Computed effects of paired and single substitutions in an antibody Fv against the RelE toxin

Target, addiction module toxin RelE from the Parcubacteria group: MEIVFSNARAQKFFENIDKHIRPRVVRGLELLERYGNALGMPHSKALGGGLFELRIIGITHIRFVYAFSRNRIFILHIFHKKTVRIAQHDIAYARAQFKAWRRGIA
Starting antibody Fv, heavy and light variable domains: VH: EVQLVESGAEVKKPGSSVKVSCKASGGSFSNGAYTWVRQAPGQGLEWVGGFLPIAGLGNYAQKFQGRVTITADESTSTAYMELTSLTSEDTAVYYCARSENPFGGWFDPWGQGTLVTVSS VL: DIQLTQSPSSLSASVGDRVTITCQASQDIWDSLNWYQQKPGKAPNLLIYDADELHTGVPSRFRGSGSGTDFTFTISSLQPEDIATYYCQQWYDNPPTFGQGTRLEIK

Computed backbone of the complex, before any changes:
């Protein structure tokens, strides 16, 4: 399944990821692209409302929130995680990005 | 615009199986997920399961696990739902629908429905 | 599974009336709720998605609102062609589930 960055903020975050961790981030995205909706724990966790958290092995401080729409995977939000759980404001941001994109295809 | 046309009504005996079809036309078949929702006579709507053709994987309601399989044939733009070990409680209209994603979202469009009657 | 409870189960109203139907979820589902119209003998038809977004081609007399656990569907001025059963549907968590339906008739 093709991966698309849904907005410029997510794209820029990805482009600026530290070179020392980038190979592992790229590997995590390759797993997501290859397995799609079959990707499960420990790599993926459902967040509700069609949102999923991508977890990169060996990287605990960066999280991706993504969703499926049609035959593609949308990276909605990438952020620095400061606690074990994703902050509600980061989930809310990702949900708003997904809603905005879905309005454009409705 | 995509249109979904389902196979005709079926009468089945308890313990048998049914396979219903859902043919997509007027648009891209591979652009979305296909789902089944059923409605028993005089009752509400119940999600049975969904299938994403590109990934080849189904997602089914727990009560149907082991009895239902949803598949697709991209060459004919047709999705299929097979339900096994039928009982009278399976008597319903079976609607196919295109779903926004493999986990549901909104359902649009819908087929006209296939009535499956299970009786002796 | 997330349970959706619609109120009322049925109602009768006159042409031109404001009609209100509610849907209550058994847990917080944010705005992951859709509304469908099903006319007698027909498949359901999407009216409103994500609680308050009007689907393309749906008349503006239809409106949805709410978030969390409490949702409202309103027809501002009932028309004869609005005779149908209305369903809410959540997709916050798997499996997607529907409300029991509200049958609307013209008095």
């Amino acid at each position: 399944m093709e991966i698309v960055f849904s907005n410029a903020r997510a794209q820029k975050f990805f482009e600026n990821i530290d070179k020392h961790i980038r190979p592992r981030v790229v590997r995590g995205l390759e797993l997501l692209e290859r397995y799609g909706n079959a990707l499960g724990m420990p790599h993926s966790k459902a967040l509700g409302g069609g949102l999923f958290e991508l977890r990169i092995i060996g990287i605990t401080h960066i999280r991706f929130v993504y969703a499926f729409s049609r035959n593609r995977i949308f990276i909605l939000h990438i952020f620095h995680k400061k606690t074990v759980r994703i902050a509600q404001h980061d989930i809310a941001y990702a949900r708003a990005q997904f809603k905005a994109w879905r309005r454009g295809i409705a | 615009e995509v249109q979904l046309v389902e196979s005709g009504a079926e009468v089945k005996k308890p313990g048998s199986s049914v396979k219903v079809s859902c043919k997509a036309s007027g648009g891209s078949f591979s652009n979305g997920a296909y789902t089944w929702v059923r409605q028993a006579p005089g009752q509400g709507l119940e999600w049975v399961g969904g299938f994403l053709p590109i990934a080849g994987l189904g997602n089914y309601a727990q009560k149907f696990q082991g009895r239902v399989t949803i598949t697709a044939d991209e060459s004919t733009s047709t999705a299929y739902m097979e339900l096994t070990s039928l009982t009278s409680e399976d008597t319903a209209v079976y609607y196919c629908a295109r779903s926004e994603n493999p986990f549901g979202g909104w359902f649009d469009p819908w087929g006209q429905g296939t009535l499956v009657t299970v009786s002796s | 599974d997330i349970q959706l409870t619609q109120s009322p189960s049925s109602l009768s109203a006159s042409v031109g009336d404001r009609v209100t139907i509610t849907c209550q979820a058994s847990q917080d589902i944010w705005d992951s709720l859709n509304w469908y119209q099903q006319k007698p003998g027909k498949a359901p038809n999407l009216l409103i998605y994500d609680a308050d977004e009007l689907h393309t081609g749906v008349p503006s007399r239809f409106r949805g609102s709410g978030s969390g656990t409490d949702f409202t569907f309103t027809i501002s001025s009932l028309q004869p062609e609005d005779i149908a059963t209305y369903y809410c549907q959540q997709w916050y968590d798997n499996p997607p589930t529907f409300g029991q339906g509200t049958r609307l008739e013209i008095k």

All structures and binding outcomes reported here are predictions from modeled complexes of antibody and target, not measurements. Residues are numbered sequentially along each chain.

1. The first variant combined heavy-chain L57I, in CDR-H2, with light-chain Y49L, in the framework beside CDR-L2. It was disfavored by the calculation, and the starting design remained the parent. In the parent, heavy-chain L57 lay against target A38 and light-chain Y49 against target A106. Neither new side chain was placed with confidence. Leucine lacks the aromatic ring of tyrosine, which may have weakened the cover over A106, but the two changes were not separated.

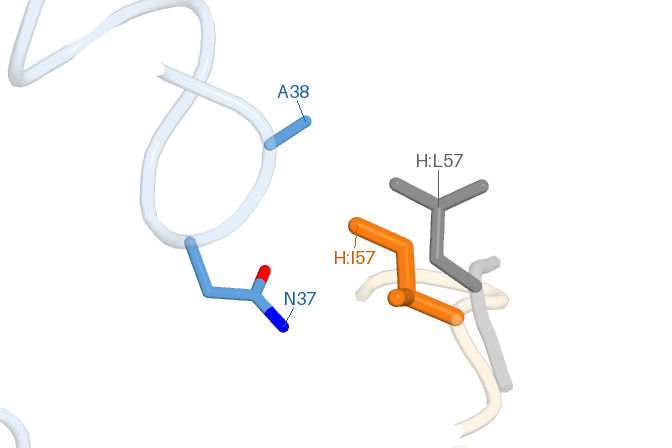
Close-up of heavy-chain L57I with target residues N37 and A38; the old side chain is gray, the new one orange and the target's residues blue. The close-ups each come from a single predicted structure, whose polar contacts are dashed; a bond that most other predictions lack is treated as absent in the text.

2. Two light-chain substitutions, D50W in CDR-L2 and W91Y in CDR-L3, made up the next variant. The pair was predicted to destabilize the complex, so the parent was kept. D50 had formed a salt bridge with target R102, while W91 had covered target G49, G50, F98 and R102. The model gave no reliable placement for either replacement. A likely factor is charge: tryptophan cannot pair with an arginine as aspartate does. The smaller ring at position 91 may also have mattered.

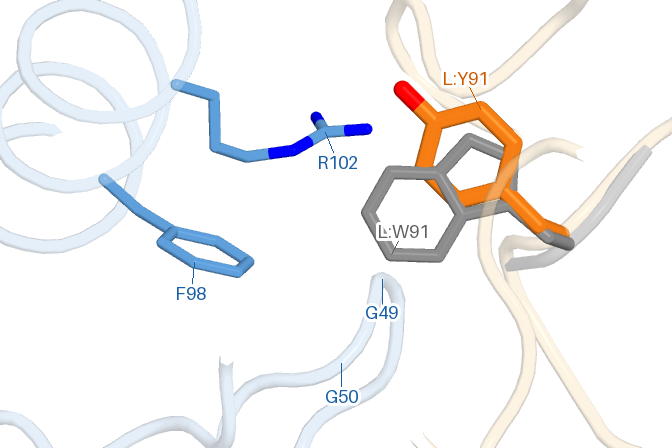
Close-up of light-chain W91Y, laid onto the earlier design's pose, with target residues G49, G50, F98 and R102.

3. Light-chain Y49P, in the framework, was then joined to light-chain Y92G, in CDR-L3. The calculation disfavored this variant, and the parent stood. Y49 had rested on target A106. Y92 had packed against target G48 and G49, and its backbone had hydrogen-bonded with the backbone of G49. The new contacts could not be assigned confidently. Glycine has no side chain with which to cover the glycine-containing surface, a plausible reason for the loss, although Y49P may have contributed.

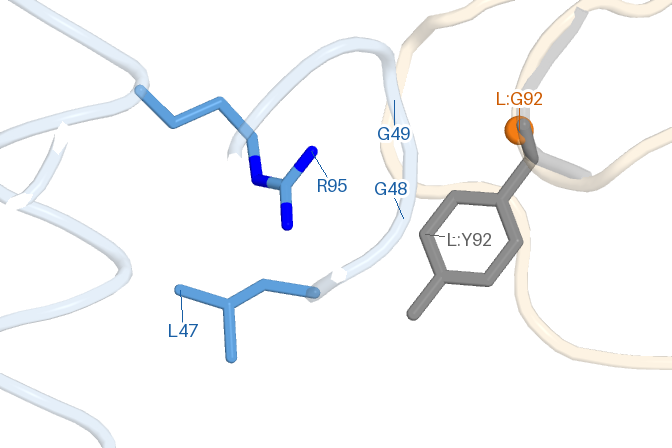
Close-up of light-chain Y92G, laid onto the earlier design's pose, with target residues L47, G48, G49 and R95.

4. This variant carried light-chain W30L, in CDR-L1, and light-chain D50K, in CDR-L2. It was predicted to destabilize the complex and was not carried forward. In the parent, W30 packed on target R95 and D50 formed a salt bridge with target R102. The variant's own contacts remained unresolved. Charge offers the simplest inference: lysine places a positive group where the parent had a negative one facing arginine. The share due to W30L is unknown.

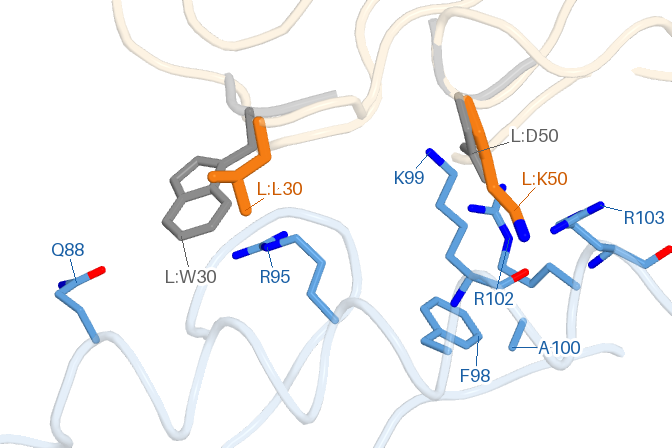
Close-up of light-chain D50K and W30L, laid onto the earlier design's pose, with target residues Q88, R95, F98, K99, A100, R102 and R103.

5. Light-chain W30F, in CDR-L1, was paired with light-chain W91H, in CDR-L3. The calculation disfavored the combination, leaving the parent unchanged. W30 had packed on target R95, and W91 had spanned target G49, G50, F98 and R102. Neither replacement had a dependable modeled position. Both substitutions shortened a large aromatic side chain, so reduced surface cover is a reasonable, though unproven, explanation.

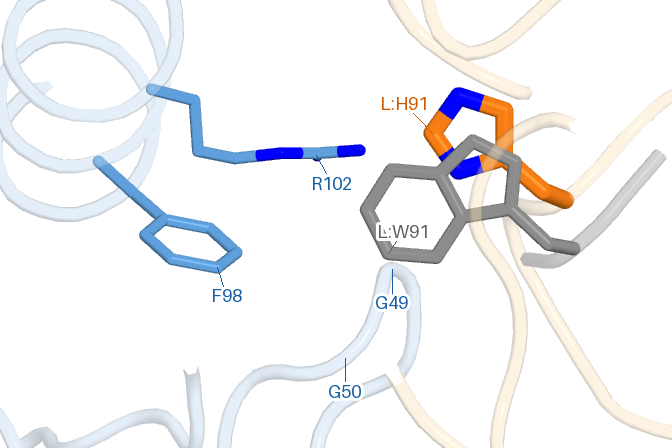
Close-up of light-chain W91H with target residues G49, G50, F98 and R102.

6. A single substitution, light-chain Y92M in CDR-L3, was tested next. It was favored by the calculation and became the new parent. M92 still packed on target G48 and kept the backbone-to-backbone hydrogen bond with target G49, though the side-chain packing on G49 was lost. Elsewhere, light-chain W30 gained packing on target G48 and G49, and heavy-chain P102 on target F68. Methionine is nonpolar and flexible, which may suit this small-residue surface better than tyrosine did.

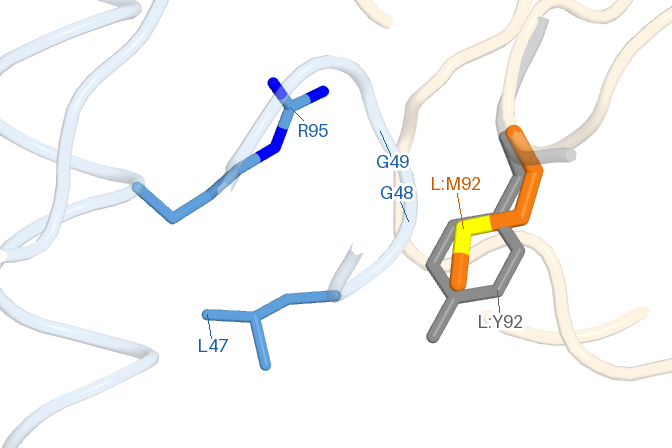
Close-up of light-chain Y92M with target residues L47, G48, G49 and R95.

7. Heavy-chain N31Q, in CDR-H1, and light-chain S32E, in CDR-L1, were introduced together. The variant was strongly disfavored by the calculation, and the Y92M parent was retained. Heavy-chain N31 had packed on target R70, whereas light-chain S32 had only a marginal approach to target G49. The contacts of Q31 and E32 could not be modeled confidently. One possibility is that the larger, charged glutamate fitted poorly beside a glycine, but the pair does not show which change was responsible.

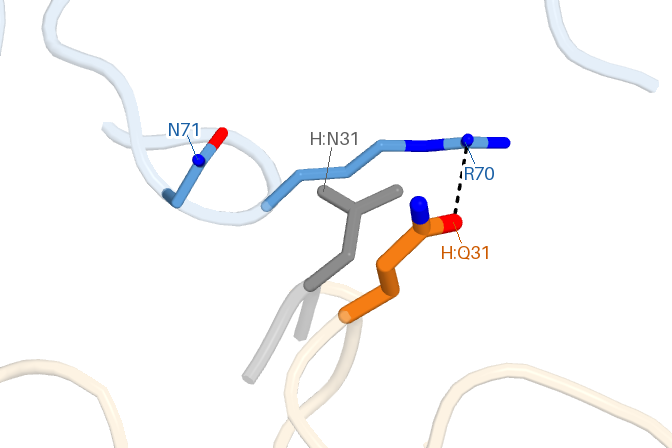
Close-up of heavy-chain N31Q with target residues R70 and N71.

8. Light-chain W91H, in CDR-L3, was now examined alone. It was predicted to destabilize the complex by a large margin, and the parent did not change. W91 had packed across target G49, G50, F98 and R102; H91 received no trustworthy placement. With no accompanying substitution, the loss can be assigned to this position. Histidine is smaller and more polar than tryptophan, so it probably covers this mixed surface less well.

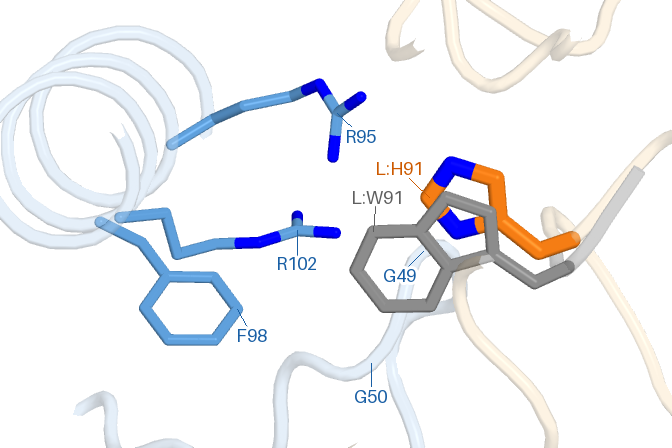
Close-up of light-chain W91H with target residues G49, G50, R95, F98 and R102.

9. The next variant combined two heavy-chain substitutions, F51P in CDR-H2 and S99G in CDR-H3. It was favored by the calculation, and both were carried into the new parent. Neither position had a steady contact with the target before or after the change. Nearby, heavy-chain E100 gained a hydrogen bond to target S69 but lost its backbone hydrogen bond with target R70 and a salt bridge with target R102. Heavy-chain L52 also left target M1. These mixed shifts do not explain the improvement, and neither substitution can be credited separately.

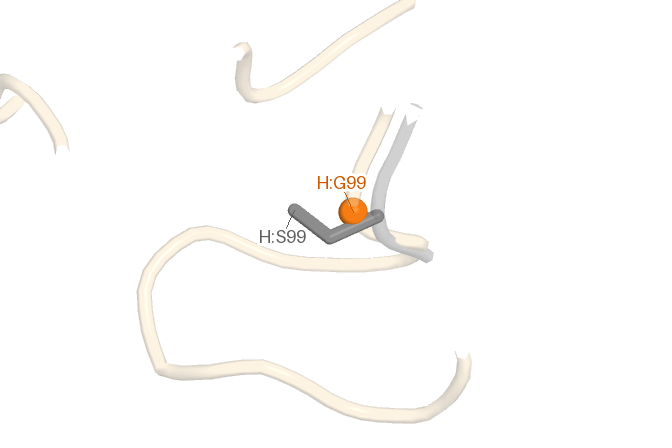
Close-up of heavy-chain S99G, with no target residue close enough to be drawn.

10. Heavy-chain L52I, in CDR-H2, was combined with light-chain W30F, in CDR-L1. The calculation disfavored the variant, so the parent was kept. Position 52 packed on target N37 with either side chain. By contrast, W30 had covered target G48, G49, L51, I91 and R95, and F30 retained only R95. The neighboring light-chain D31 also lost its salt bridge with R95. The smaller aromatic surface of phenylalanine is the likelier source of the penalty, though L52I was not excluded.

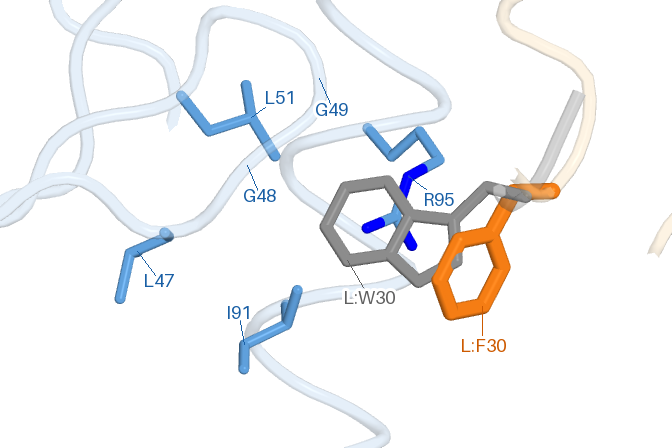
Close-up of light-chain W30F with target residues L47, G48, G49, L51, I91 and R95.

11. Heavy-chain R98E, in CDR-H3, and light-chain D50Q, in CDR-L2, formed the following variant. It was predicted to destabilize the complex strongly and was set aside. Heavy-chain E98 replaced a like-charge approach to target R70 with a salt bridge, and heavy-chain E100 gained one with target R102. Light-chain Q50, however, gave up the salt bridge of D50 with R102 and packed on target K99 instead. Heavy-chain P102 lost target N37 and F68, and F103 lost F68. The new charge pairs apparently did not offset these losses.

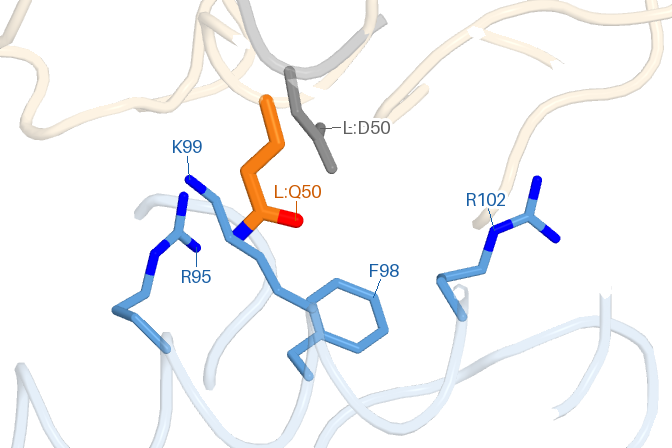
Close-up of light-chain D50Q with target residues R95, F98, K99 and R102.

12. Two neighboring heavy-chain residues in CDR-H3 were changed, N101F and P102Y. The variant was disfavored by the calculation, and the parent stayed in place. F101 moved from the target F68 contact of N101 to target S69, F98, W101 and R102. Y102 gave up the packing of P102 on target N37 and F68, coming only loosely near target R70 and N71. Heavy-chain E100 and light-chain E53 also lost packing on target R102 and K99, respectively. The added aromatic bulk may have displaced existing contacts.

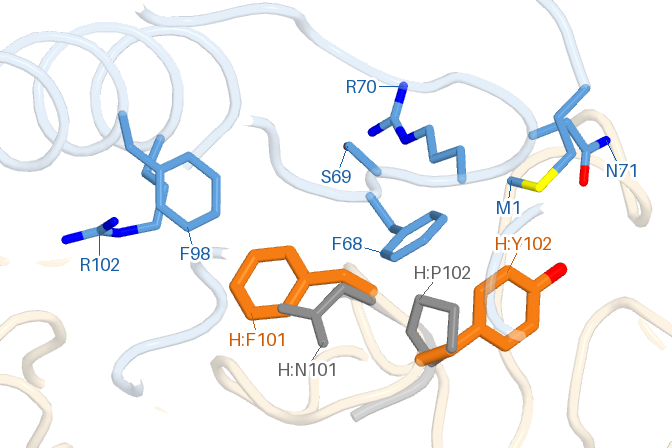
Close-up of heavy-chain N101F and P102Y with target residues M1, F68, S69, R70, N71, F98 and R102.

13. Heavy-chain E100I, in CDR-H3, was joined to light-chain D93Y, in CDR-L3. The pair was predicted to be strongly destabilizing, and the parent was unchanged. E100 had hydrogen-bonded to target S69 and packed on target R102, while light-chain D93 had been only peripheral to target G48. No confident contacts were obtained for the replacements. Isoleucine cannot supply the charge or hydrogen bonding of glutamate, a probable but not isolated cause.

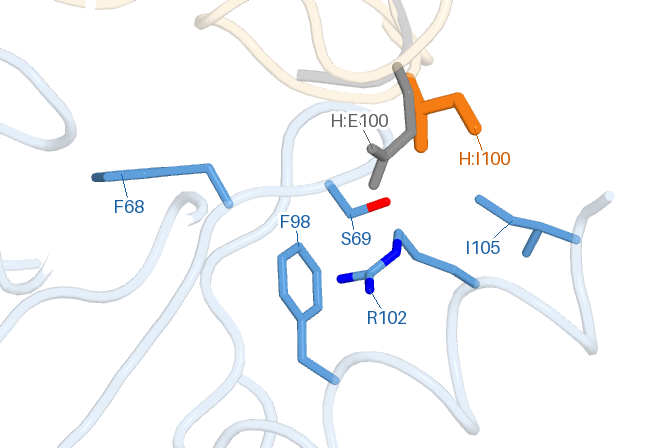
Close-up of heavy-chain E100I, laid onto the earlier design's pose, with target residues F68, S69, F98, R102 and I105.

14. Heavy-chain N31D, in CDR-H1, and heavy-chain G56V, in CDR-H2, were tested together. The variant was favored by the calculation, and both substitutions entered the new parent. N31 had made only weak approaches to target R70 and N71, whereas D31 packed on R70. Position 56 had no steady target contact in either form. Light-chain W91 also gained packing on target G50. The opposite charges of aspartate and arginine offer a plausible reason, but any contribution from G56V remains unknown.

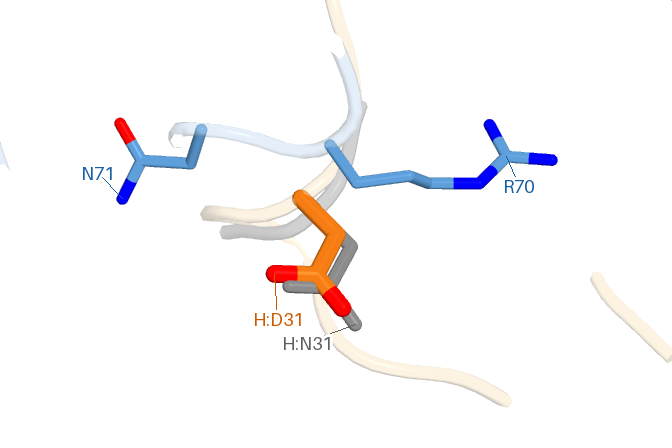
Close-up of heavy-chain N31D with target residues R70 and N71.

15. Heavy-chain I54K, in CDR-H2, accompanied light-chain W91H, in CDR-L3. This variant was strongly disfavored by the calculation, and the parent was retained. I54 had sat at the edge of target N37, and K54 had no steady contact. H91 kept only a slight approach to target G49 and G50, losing the packing of W91 on those residues, F98 and R102. Heavy-chain E100 lost its hydrogen bond to target S69, and light-chain Y49 its packing on target R103. Loss of tryptophan's broad surface fits the result.

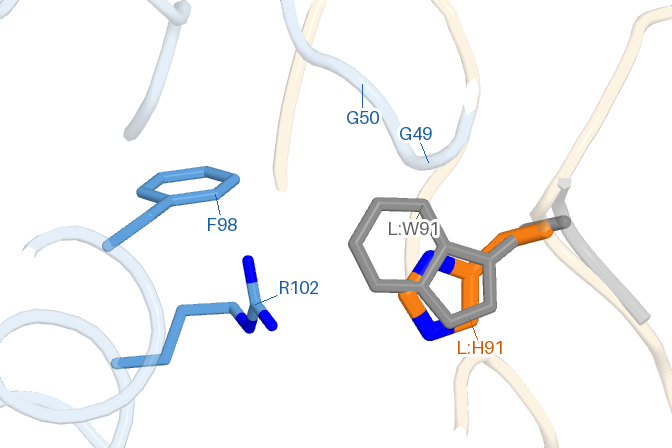
Close-up of light-chain W91H with target residues G49, G50, F98 and R102.

16. Heavy-chain L52I and I54K, both in CDR-H2, were then combined. The calculation found the complex essentially unchanged, and the parent was kept. Position 52 lacked a steady target contact before and after the substitution. I54 had only skirted target N37, while K54 packed on target N71. Both sites appeared peripheral, which may explain the small effect.

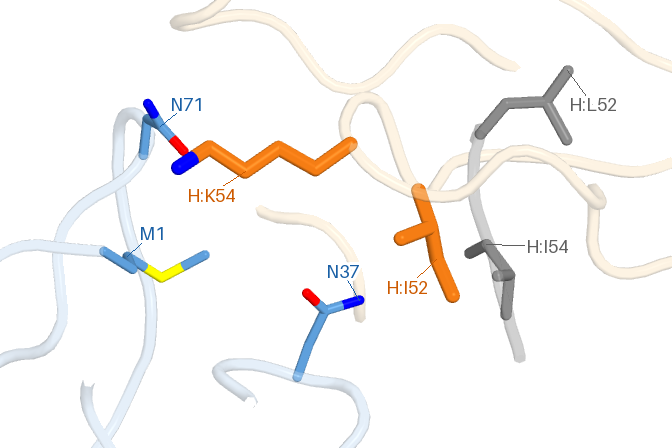
Close-up of heavy-chain I54K and L52I, with the old binder laid onto the new pose, and target residues M1, N37 and N71.

17. Light-chain W91H, in CDR-L3, was placed alone on the current parent. It was predicted to destabilize the complex, and the parent remained. H91 made only faint contact with target G49, G50 and R102, and the packing on F98 disappeared. Heavy-chain E100 exchanged its hydrogen bond to target S69 for a salt bridge with target R102, and light-chain H55 gained packing on target A106. These gains evidently did not compensate for the lost aromatic cover.

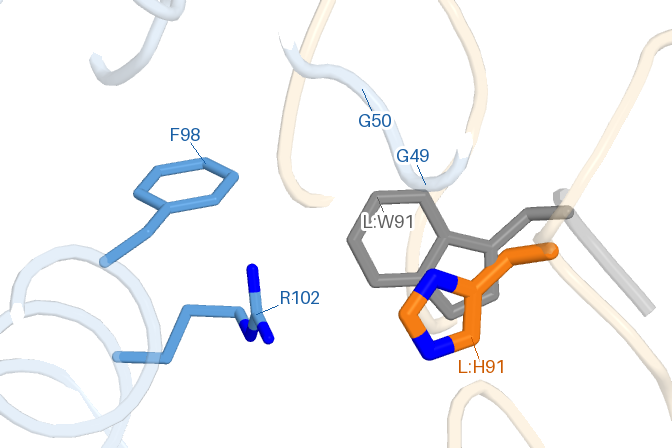
Close-up of light-chain W91H with target residues G49, G50, F98 and R102.

18. Light-chain W91H was combined with light-chain N94Y, also in CDR-L3. The variant was strongly disfavored by the calculation, and the parent was not replaced. H91 again lost the packing of W91, staying only marginally close to target G49 and G50. Position 94 had no steady contact as either asparagine or tyrosine. Heavy-chain E100 again exchanged its S69 hydrogen bond for a salt bridge with target R102. The smaller side chain at position 91 is the most consistent explanation, while the effect of N94Y is unclear.

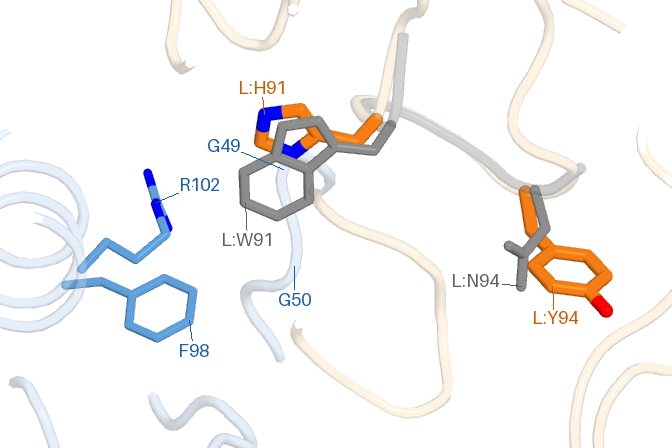
Close-up of light-chain W91H and N94Y with target residues G49, G50, F98 and R102.

The best design overall was the parent established by the fourteenth variant. It carried light-chain Y92M and heavy-chain F51P, S99G, N31D and G56V, and was predicted to bind far better than the starting design, with moderate confidence in its modeled interface.

Final antibody Fv, heavy and light variable domains: VH: EVQLVESGAEVKKPGSSVKVSCKASGGSFSDGAYTWVRQAPGQGLEWVGGPLPIAVLGNYAQKFQGRVTITADESTSTAYMELTSLTSEDTAVYYCARGENPFGGWFDPWGQGTLVTVSS VL: DIQLTQSPSSLSASVGDRVTITCQASQDIWDSLNWYQQKPGKAPNLLIYDADELHTGVPSRFRGSGSGTDFTFTISSLQPEDIATYYCQQWMDNPPTFGQGTRLEIK

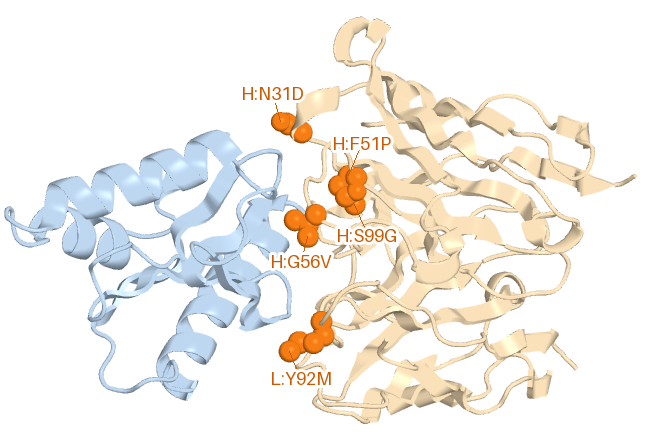
The whole final complex, with the target in pale blue, the binder in pale orange and the side chains that differ from the start as orange spheres.

For this target, the predictions most clearly favored a large aromatic side chain at light-chain position 91, where tryptophan covered target G49, G50, F98 and R102. Histidine was disfavored there each time, including twice alone; tyrosine was tested only alongside another change. Tryptophan at light-chain position 30 also appeared useful against target G48, G49, L51, I91 and R95, although its smaller replacements were never isolated. At light-chain position 92, methionine was favored over tyrosine in a direct comparison.

The target's basic surface appeared to suit acidic partners. Light-chain D50 paired with target R102, and every replacement tried there came in a disfavored variant, always with a second substitution. Light-chain D31, D52 and E53 formed further salt bridges with target R95, K99 and R103 but were not themselves varied. Heavy-chain D31 and E100 also seemed suitable near target R70 and at S69 and R102, with the same doubt about paired changes. Heavy-chain F103 and W106 supplied additional aromatic packing, though neither was tested.

The predictions therefore advise against shrinking light-chain W91, and more tentatively against shrinking W30, removing the negative charge at light-chain position 50 or adding bulk at heavy-chain positions 101 and 102. Heavy-chain positions 52 and 54 appeared more tolerant. The benefit of F51P with S99G remains unexplained by contacts and is best treated as a combined effect.